Student: How does a nanobody grip a helical surface where leucines and a methionine lie among acidic and polar side chains? The target is a response regulator receiver protein from Deinococcaceae: MSAPHLLLVDDERQILELLELTLTMNGFMVSTAQSGAEAVDLAAQRHFDLILLDVVMTPCDGFETARQLRARPGCPPIVFLTGLGGDDERQRGLDLGAAYLVKPFRPAQLLDTIRATLA

The starting nanobody is: QVQLVESGGGVVQPGRSLRLSCAASGFTSSLYAEGWYRQAPGKQRELVASIISLYNFINYADSVKGRFTISRDNSKNTMYLQMNSLKPEDTAVYYCATLMRVRGRIYQYWGQGTQVTVSS

Tutor: It has to cover the greasy atoms without stranding polar groups away from water. Every structure and binding effect we discuss is a computational prediction, not a measurement. Numbering runs sequentially along each chain, with no antibody scheme.

Student: In the binder's CDR3, L99 touches target T24 and M25, R101 forms a salt bridge with target E20, and I106 rests on E20 and L21. Are L99Y, R101N and I106K together bad news for binding?

Tutor: Yes, binding is predicted to weaken, so the start remains the current lead. No reliable pose emerges. Losing the charge pair or disturbing either aliphatic contact could be responsible.

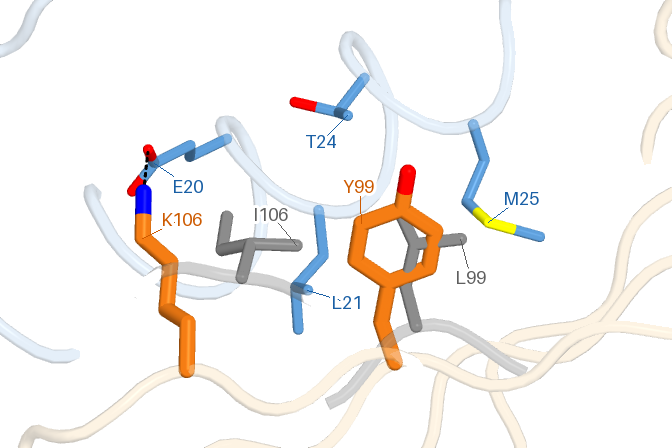
I106K and L99Y near target E20, L21, T24 and M25, with old side chains gray, new ones orange and target residues blue. The close-ups each come from a single predicted structure, whose polar contacts are dashed; the text counts only contacts that most of the models share.

Student: Y55 in CDR2 lies against target L18. Would the binder bind better or worse after Y55F?

Tutor: Neither, it is predicted to be similar, and Y55 stays. Phenylalanine keeps L18 and also reaches target Q14, suggesting that the hydroxyl contributes little.

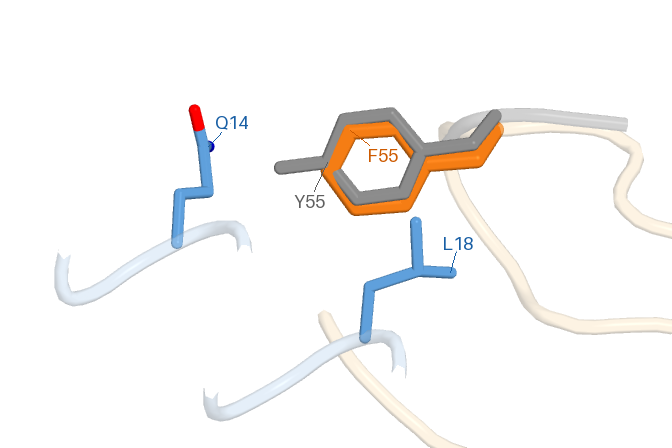
Y55F beside target Q14 and L18.

Student: In CDR1, Y32 grazes target L21 and E34 grazes target M25. How does a mutant with Y32G, E34D and Y55F compare with the current lead?

Tutor: Its predicted affinity matches closely, so nothing is carried forward. F55 still meets target L18. Binder L99 gains target L21, while binder L31 loses E17 and L21 and binder F57 loses L19. Gains and losses may cancel.

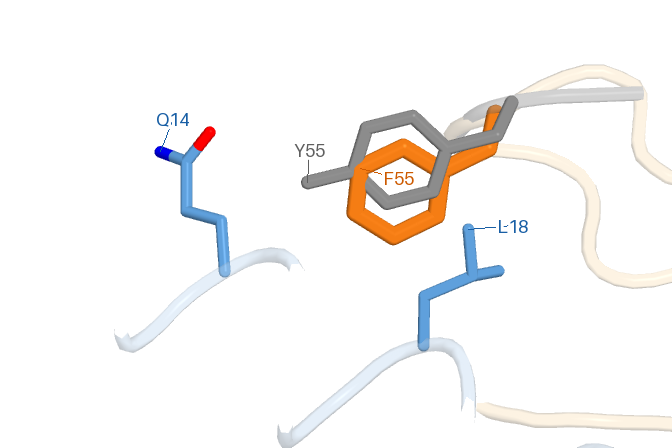
The Y55F substitution of this mutant, with target Q14 and L18.

Student: F57 in CDR2 sits against target L18, L19, T22 and P107. What is the expected effect of F57E?

Tutor: It is expected to diminish binding greatly, with no dependable pose. Putting a carboxylate into that mostly nonpolar patch probably costs both packing and hydration.

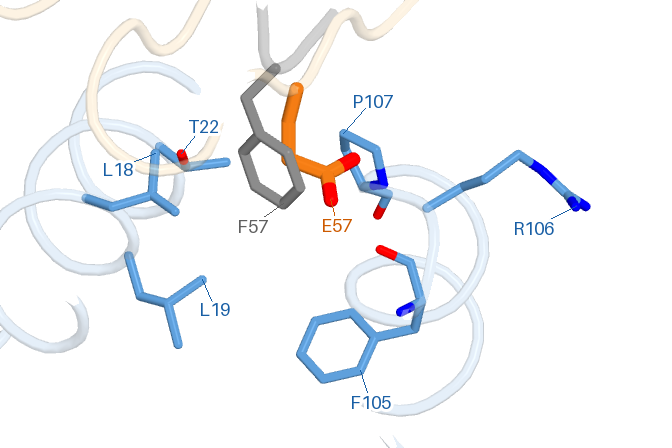
F57E laid onto the lead's pose, among target L18, L19, T22 and P107.

Student: I52 in CDR2 contacts target L18 and L21, while binder Y55 covers L18 and binder L99 covers T24 and M25. Claim: I52T, Y55D and L99G make a better binder. Agree or disagree?

Tutor: Disagree; the mutant is predicted to bind far worse, and its placement is uncertain. It likely strips hydrophobic cover from the helix, though no single substitution can be blamed.

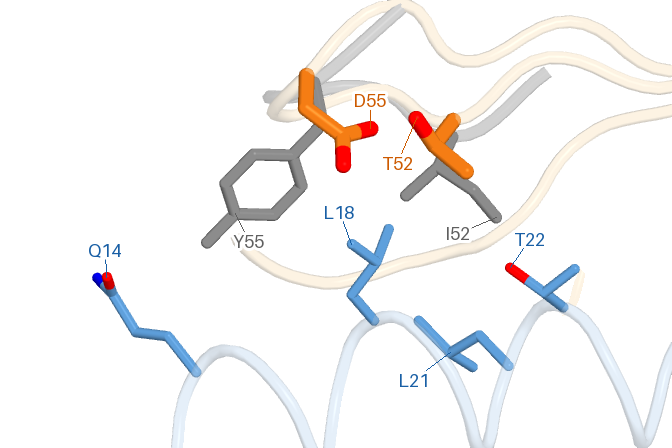
I52T and Y55D laid onto the lead's pose, near target Q14, L18, L21 and T22.

Student: N59 in CDR2 hydrogen-bonds to target N26 and touches P107 and L111. Is N59H bad news?

Tutor: Neither good nor bad in the prediction, so N59 stays. Histidine loses the hydrogen bond but touches target A108 as well as P107 and L111, perhaps an even trade.

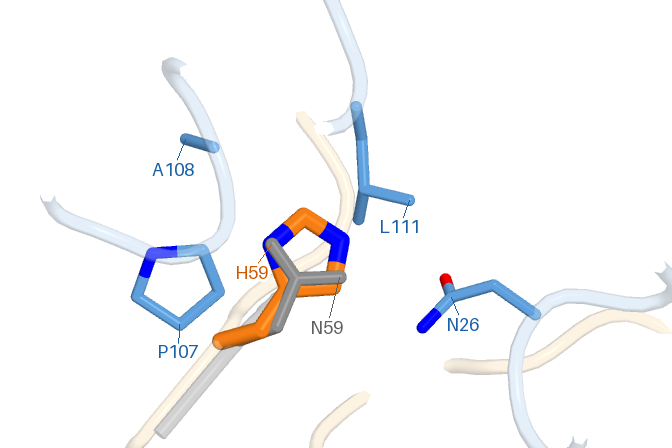
N59H with target N26, P107, A108 and L111.

Student: Binder I106 rests on target E20 and L21. Is binding better or worse after I106R alone?

Tutor: Worse, by the prediction. Arginine might seem a natural partner for E20, but no trustworthy pose supports that pairing. A branched hydrocarbon may suit L21 better.

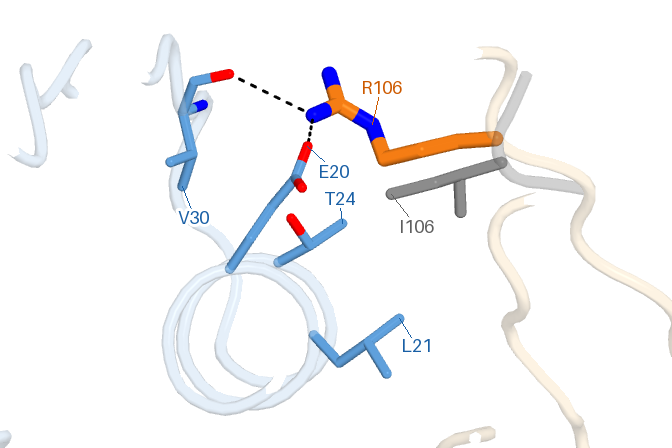
I106R near target E20, L21 and T24.

Student: A33 in CDR1 touches target M25, binder N59 bonds to N26, and binder R101 pairs with E20. How does a mutant with A33V, N59R and R101Y compare with the current lead?

Tutor: It falls far short in predicted affinity and has no settled pose. Crowding at binder position 33 or 59 and the lost salt bridge are all plausible causes.

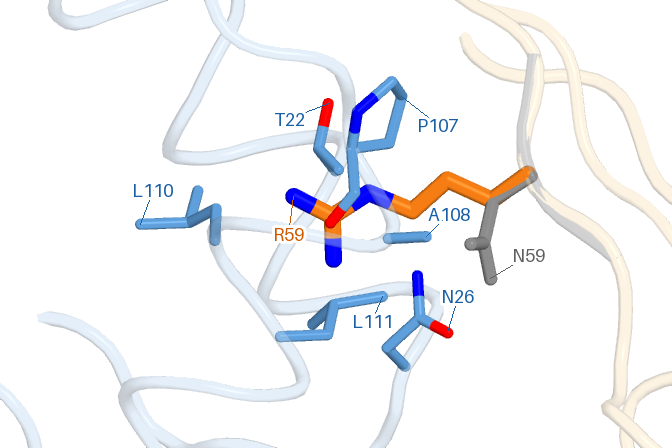
N59R laid onto the lead's pose, near target N26, P107, A108 and L111.

Student: Binder Y55 and F57 share target L18, and binder I106 meets E20 and L21. What is expected from Y55F, F57S and I106L?

Tutor: Binding is expected to drop sharply, and the contacts cannot be assigned. Since Y55F alone is neutral, suspicion falls on the lost ring at 57 or the altered branching at 106.

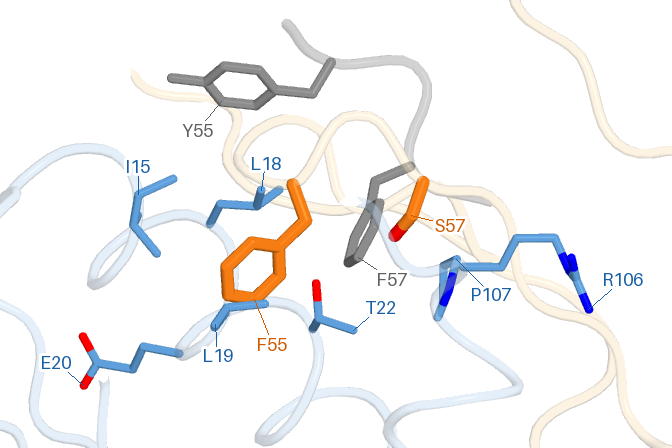
F57S and Y55F laid onto the lead's pose, near target L18, L19, T22 and P107.

Student: S50 in CDR2 skims target M25 and N26, while binder R101 and I106 both meet E20. Claim: S50R, R101K and I106F improve on the current lead. Agree?

Tutor: Disagree; predicted binding is much worse, without a credible pose. Lysine keeps the charge, so added bulk at 50 or 106 seems the likelier trouble, but nothing isolates it.

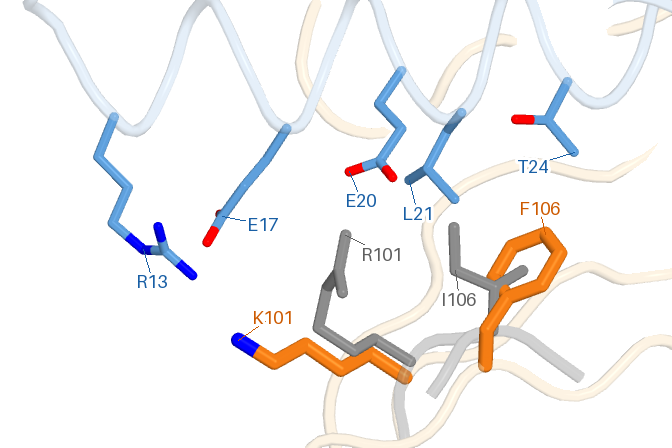
I106F and R101K laid onto the lead's pose, near target E17, E20, L21 and T24.

Student: Binder E34 grazes target M25, binder F57 covers the patch around L18, and binder R101 pairs with E20. Are E34F, F57M and R101Y bad news?

Tutor: Yes, modelled binding is weaker and the pose is unclear. Losing the positive charge or the rigid ring at 57 could matter, as could the bulk at 34.

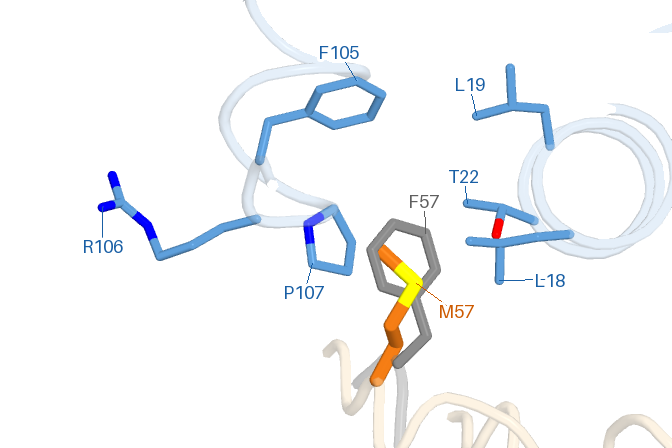
F57M among target L18, L19, T22 and P107.

Student: Binder F57 and N59 both touch target P107, and binder R101 holds E20. Better or worse after F57L, N59L and R101G?

Tutor: Far worse, as computed, with no reliable placement. An aromatic ring, a hydrogen-bonding amide and a charge disappear together, and the costs may add up.

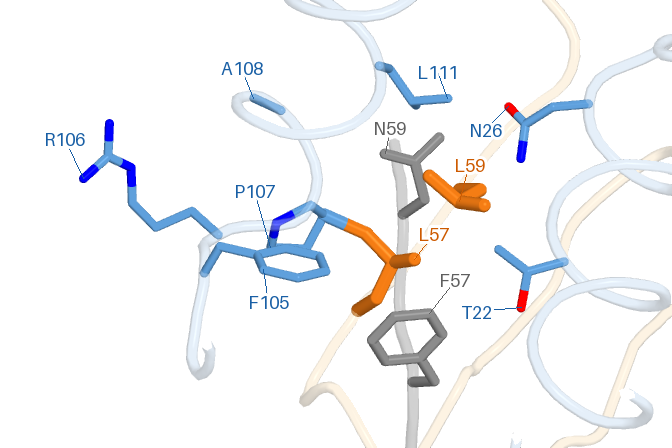
F57L and N59L near target T22, N26, P107 and L111.

Student: I58 in CDR2 only brushes target P107. How does I58F compare with the current lead?

Tutor: It is a close match in predicted affinity and is not kept. Phenylalanine makes the same marginal contact, so this side chain probably does little at the interface.

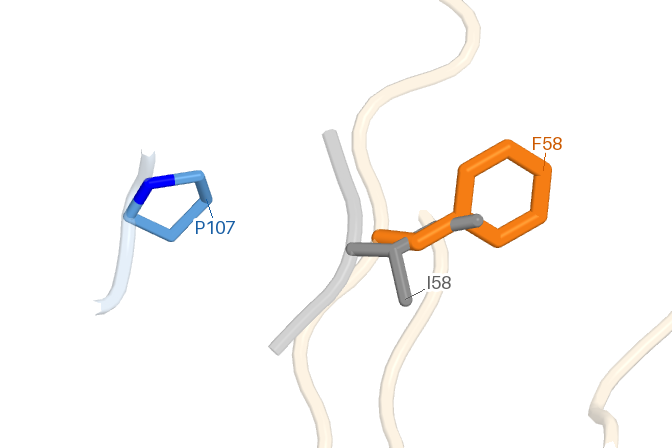
I58F beside target P107.

Student: G35 in CDR1 hardly reaches target M25. What is the expected effect of G35F?

Tutor: A large loss of binding is expected, and no firm pose results. The faint original contact doesn't explain that, though there may simply be no room for a ring.

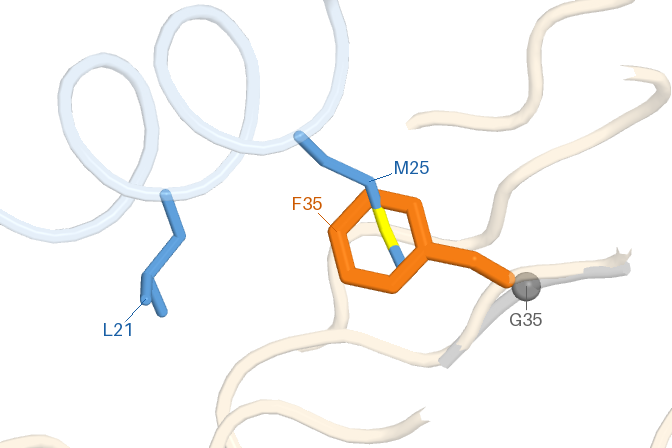
G35F laid onto the lead's pose, near target L21 and M25.

Student: Binder F57 contacts target L18, L19, T22 and P107, binder R101 pairs with E20, and Y107 in CDR3 has no consistent partner. Claim: F57W, R101K and Y107E make a better binder. Agree?

Tutor: Agree, it is predicted to bind better and becomes the current lead. W57 keeps those contacts and adds target F105 and R106. K101 lies against E20 and retains the salt bridge, while binder E107 has no steady contact. The broader indole is a plausible reason, but the substitutions arrive together and share the credit.

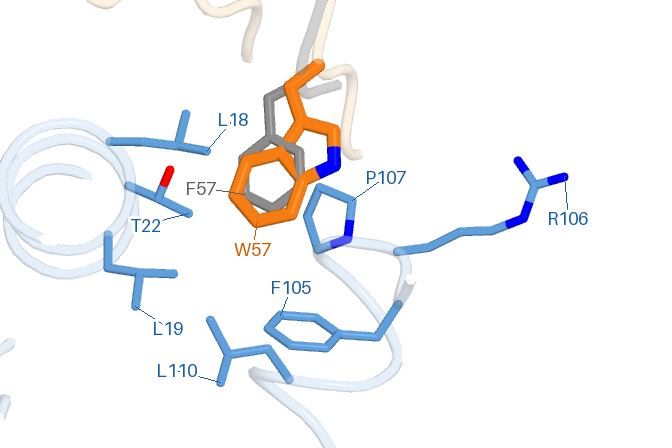
F57W among target L18, L19, T22, F105, R106 and P107.

Student: In this lead, binder N59 touches target P107. Is N59P bad news?

Tutor: Yes, very bad for predicted binding, and the pose is unresolved. Because histidine is tolerated in the starting design, proline's constrained backbone and missing amide hydrogen may be the problem.

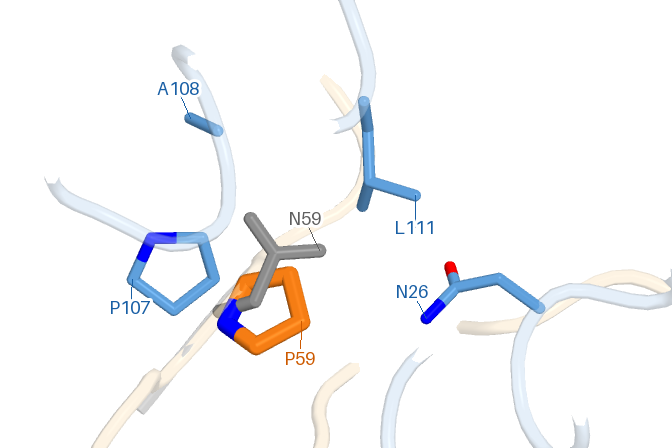
N59P laid onto the lead's pose, near target N26, P107, A108 and L111.

Student: Binder A33 meets target M25, binder W57 spans the patch from L18 to P107, and binder I106 touches E20. Better or worse after A33V, W57S and I106S?

Tutor: Much worse in the prediction, with no dependable contacts. The serines probably leave gaps where large nonpolar groups sit in the lead, and valine may crowd M25.

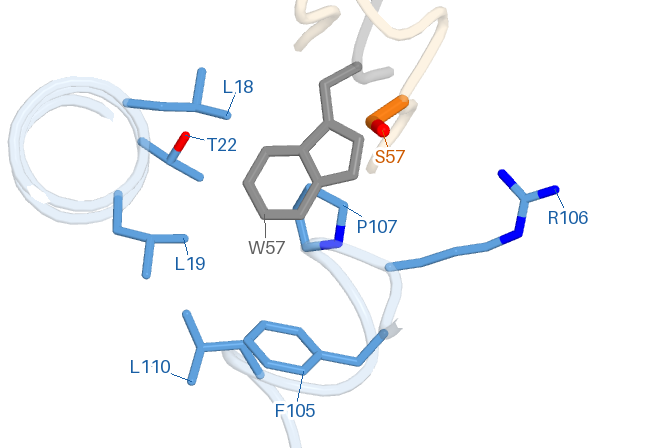
W57S among target L18, L19, T22, F105, R106 and P107.

Student: Binder E34 still only grazes target M25. How does E34D compare with the current lead?

Tutor: It far outperforms it in predicted affinity and takes over as lead. D34 also just grazes M25, but binder W57 gains a hydrogen bond to target T22 while giving up packing against L19 and T22. The shorter side chain may let the binder settle differently, though its own contacts don't explain the gain. The earlier mutant combining E34D with Y32G and Y55F shows no predicted benefit, so the effect may depend on the surrounding sequence.

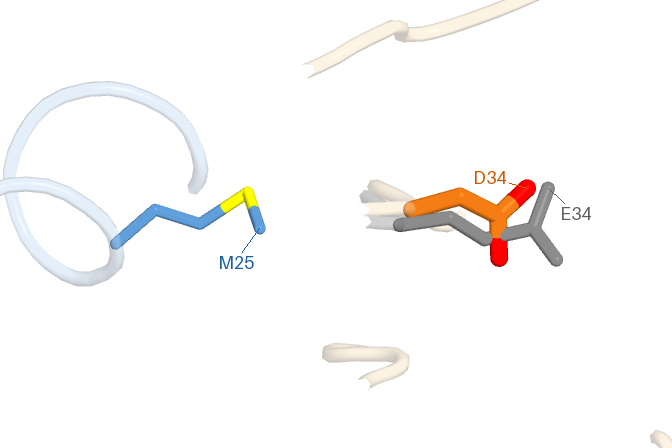
E34D beside target M25.

Student: Which design is best overall?

Tutor: The one carrying E34D, F57W, R101K and Y107E. It is predicted to bind far better than the start, with moderate confidence in its modelled interface. Its sequence is: QVQLVESGGGVVQPGRSLRLSCAASGFTSSLYADGWYRQAPGKQRELVASIISLYNWINYADSVKGRFTISRDNSKNTMYLQMNSLKPEDTAVYYCATLMKVRGRIEQYWGQGTQVTVSS

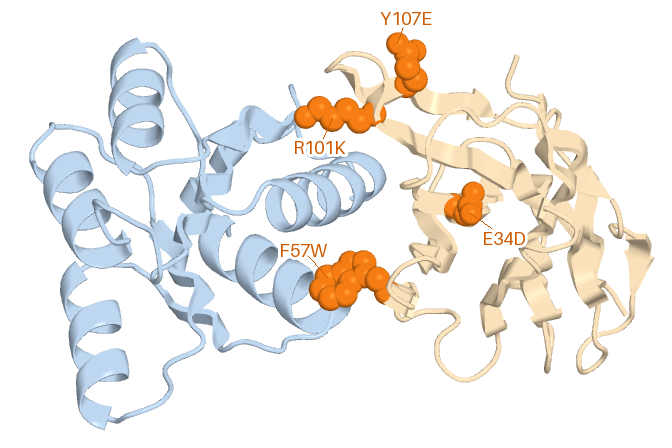
The final complex, with the target pale blue, the binder pale orange and side chains that differ from the start as orange spheres.

Student: So what does this target want from a binder?

Tutor: The predictions favor nonpolar cover for target L18, L21 and M25, supplied by binder L31, A33, I52, Y55, L99 and I106, with framework Y37 and L47. They favor a large aromatic at binder position 57, where tryptophan reaches target L18, F105 and P107. Polar contacts complete the site: a positive side chain at 101 pairs with target E20, W57 bonds to T22, and binder Y37 and N59 bond to the backbones of target M25 and A108, respectively. In this setting, aspartate is preferred to glutamate at binder position 34.

Phenylalanine at 55 or 58 and histidine at 59 look tolerable in the starting binder. The predictions argue against glutamate at 57, arginine at 106, proline at 59 and phenylalanine at 35. They also disfavor shrinking 57 or removing the charge at 101, although that evidence comes from combined substitutions.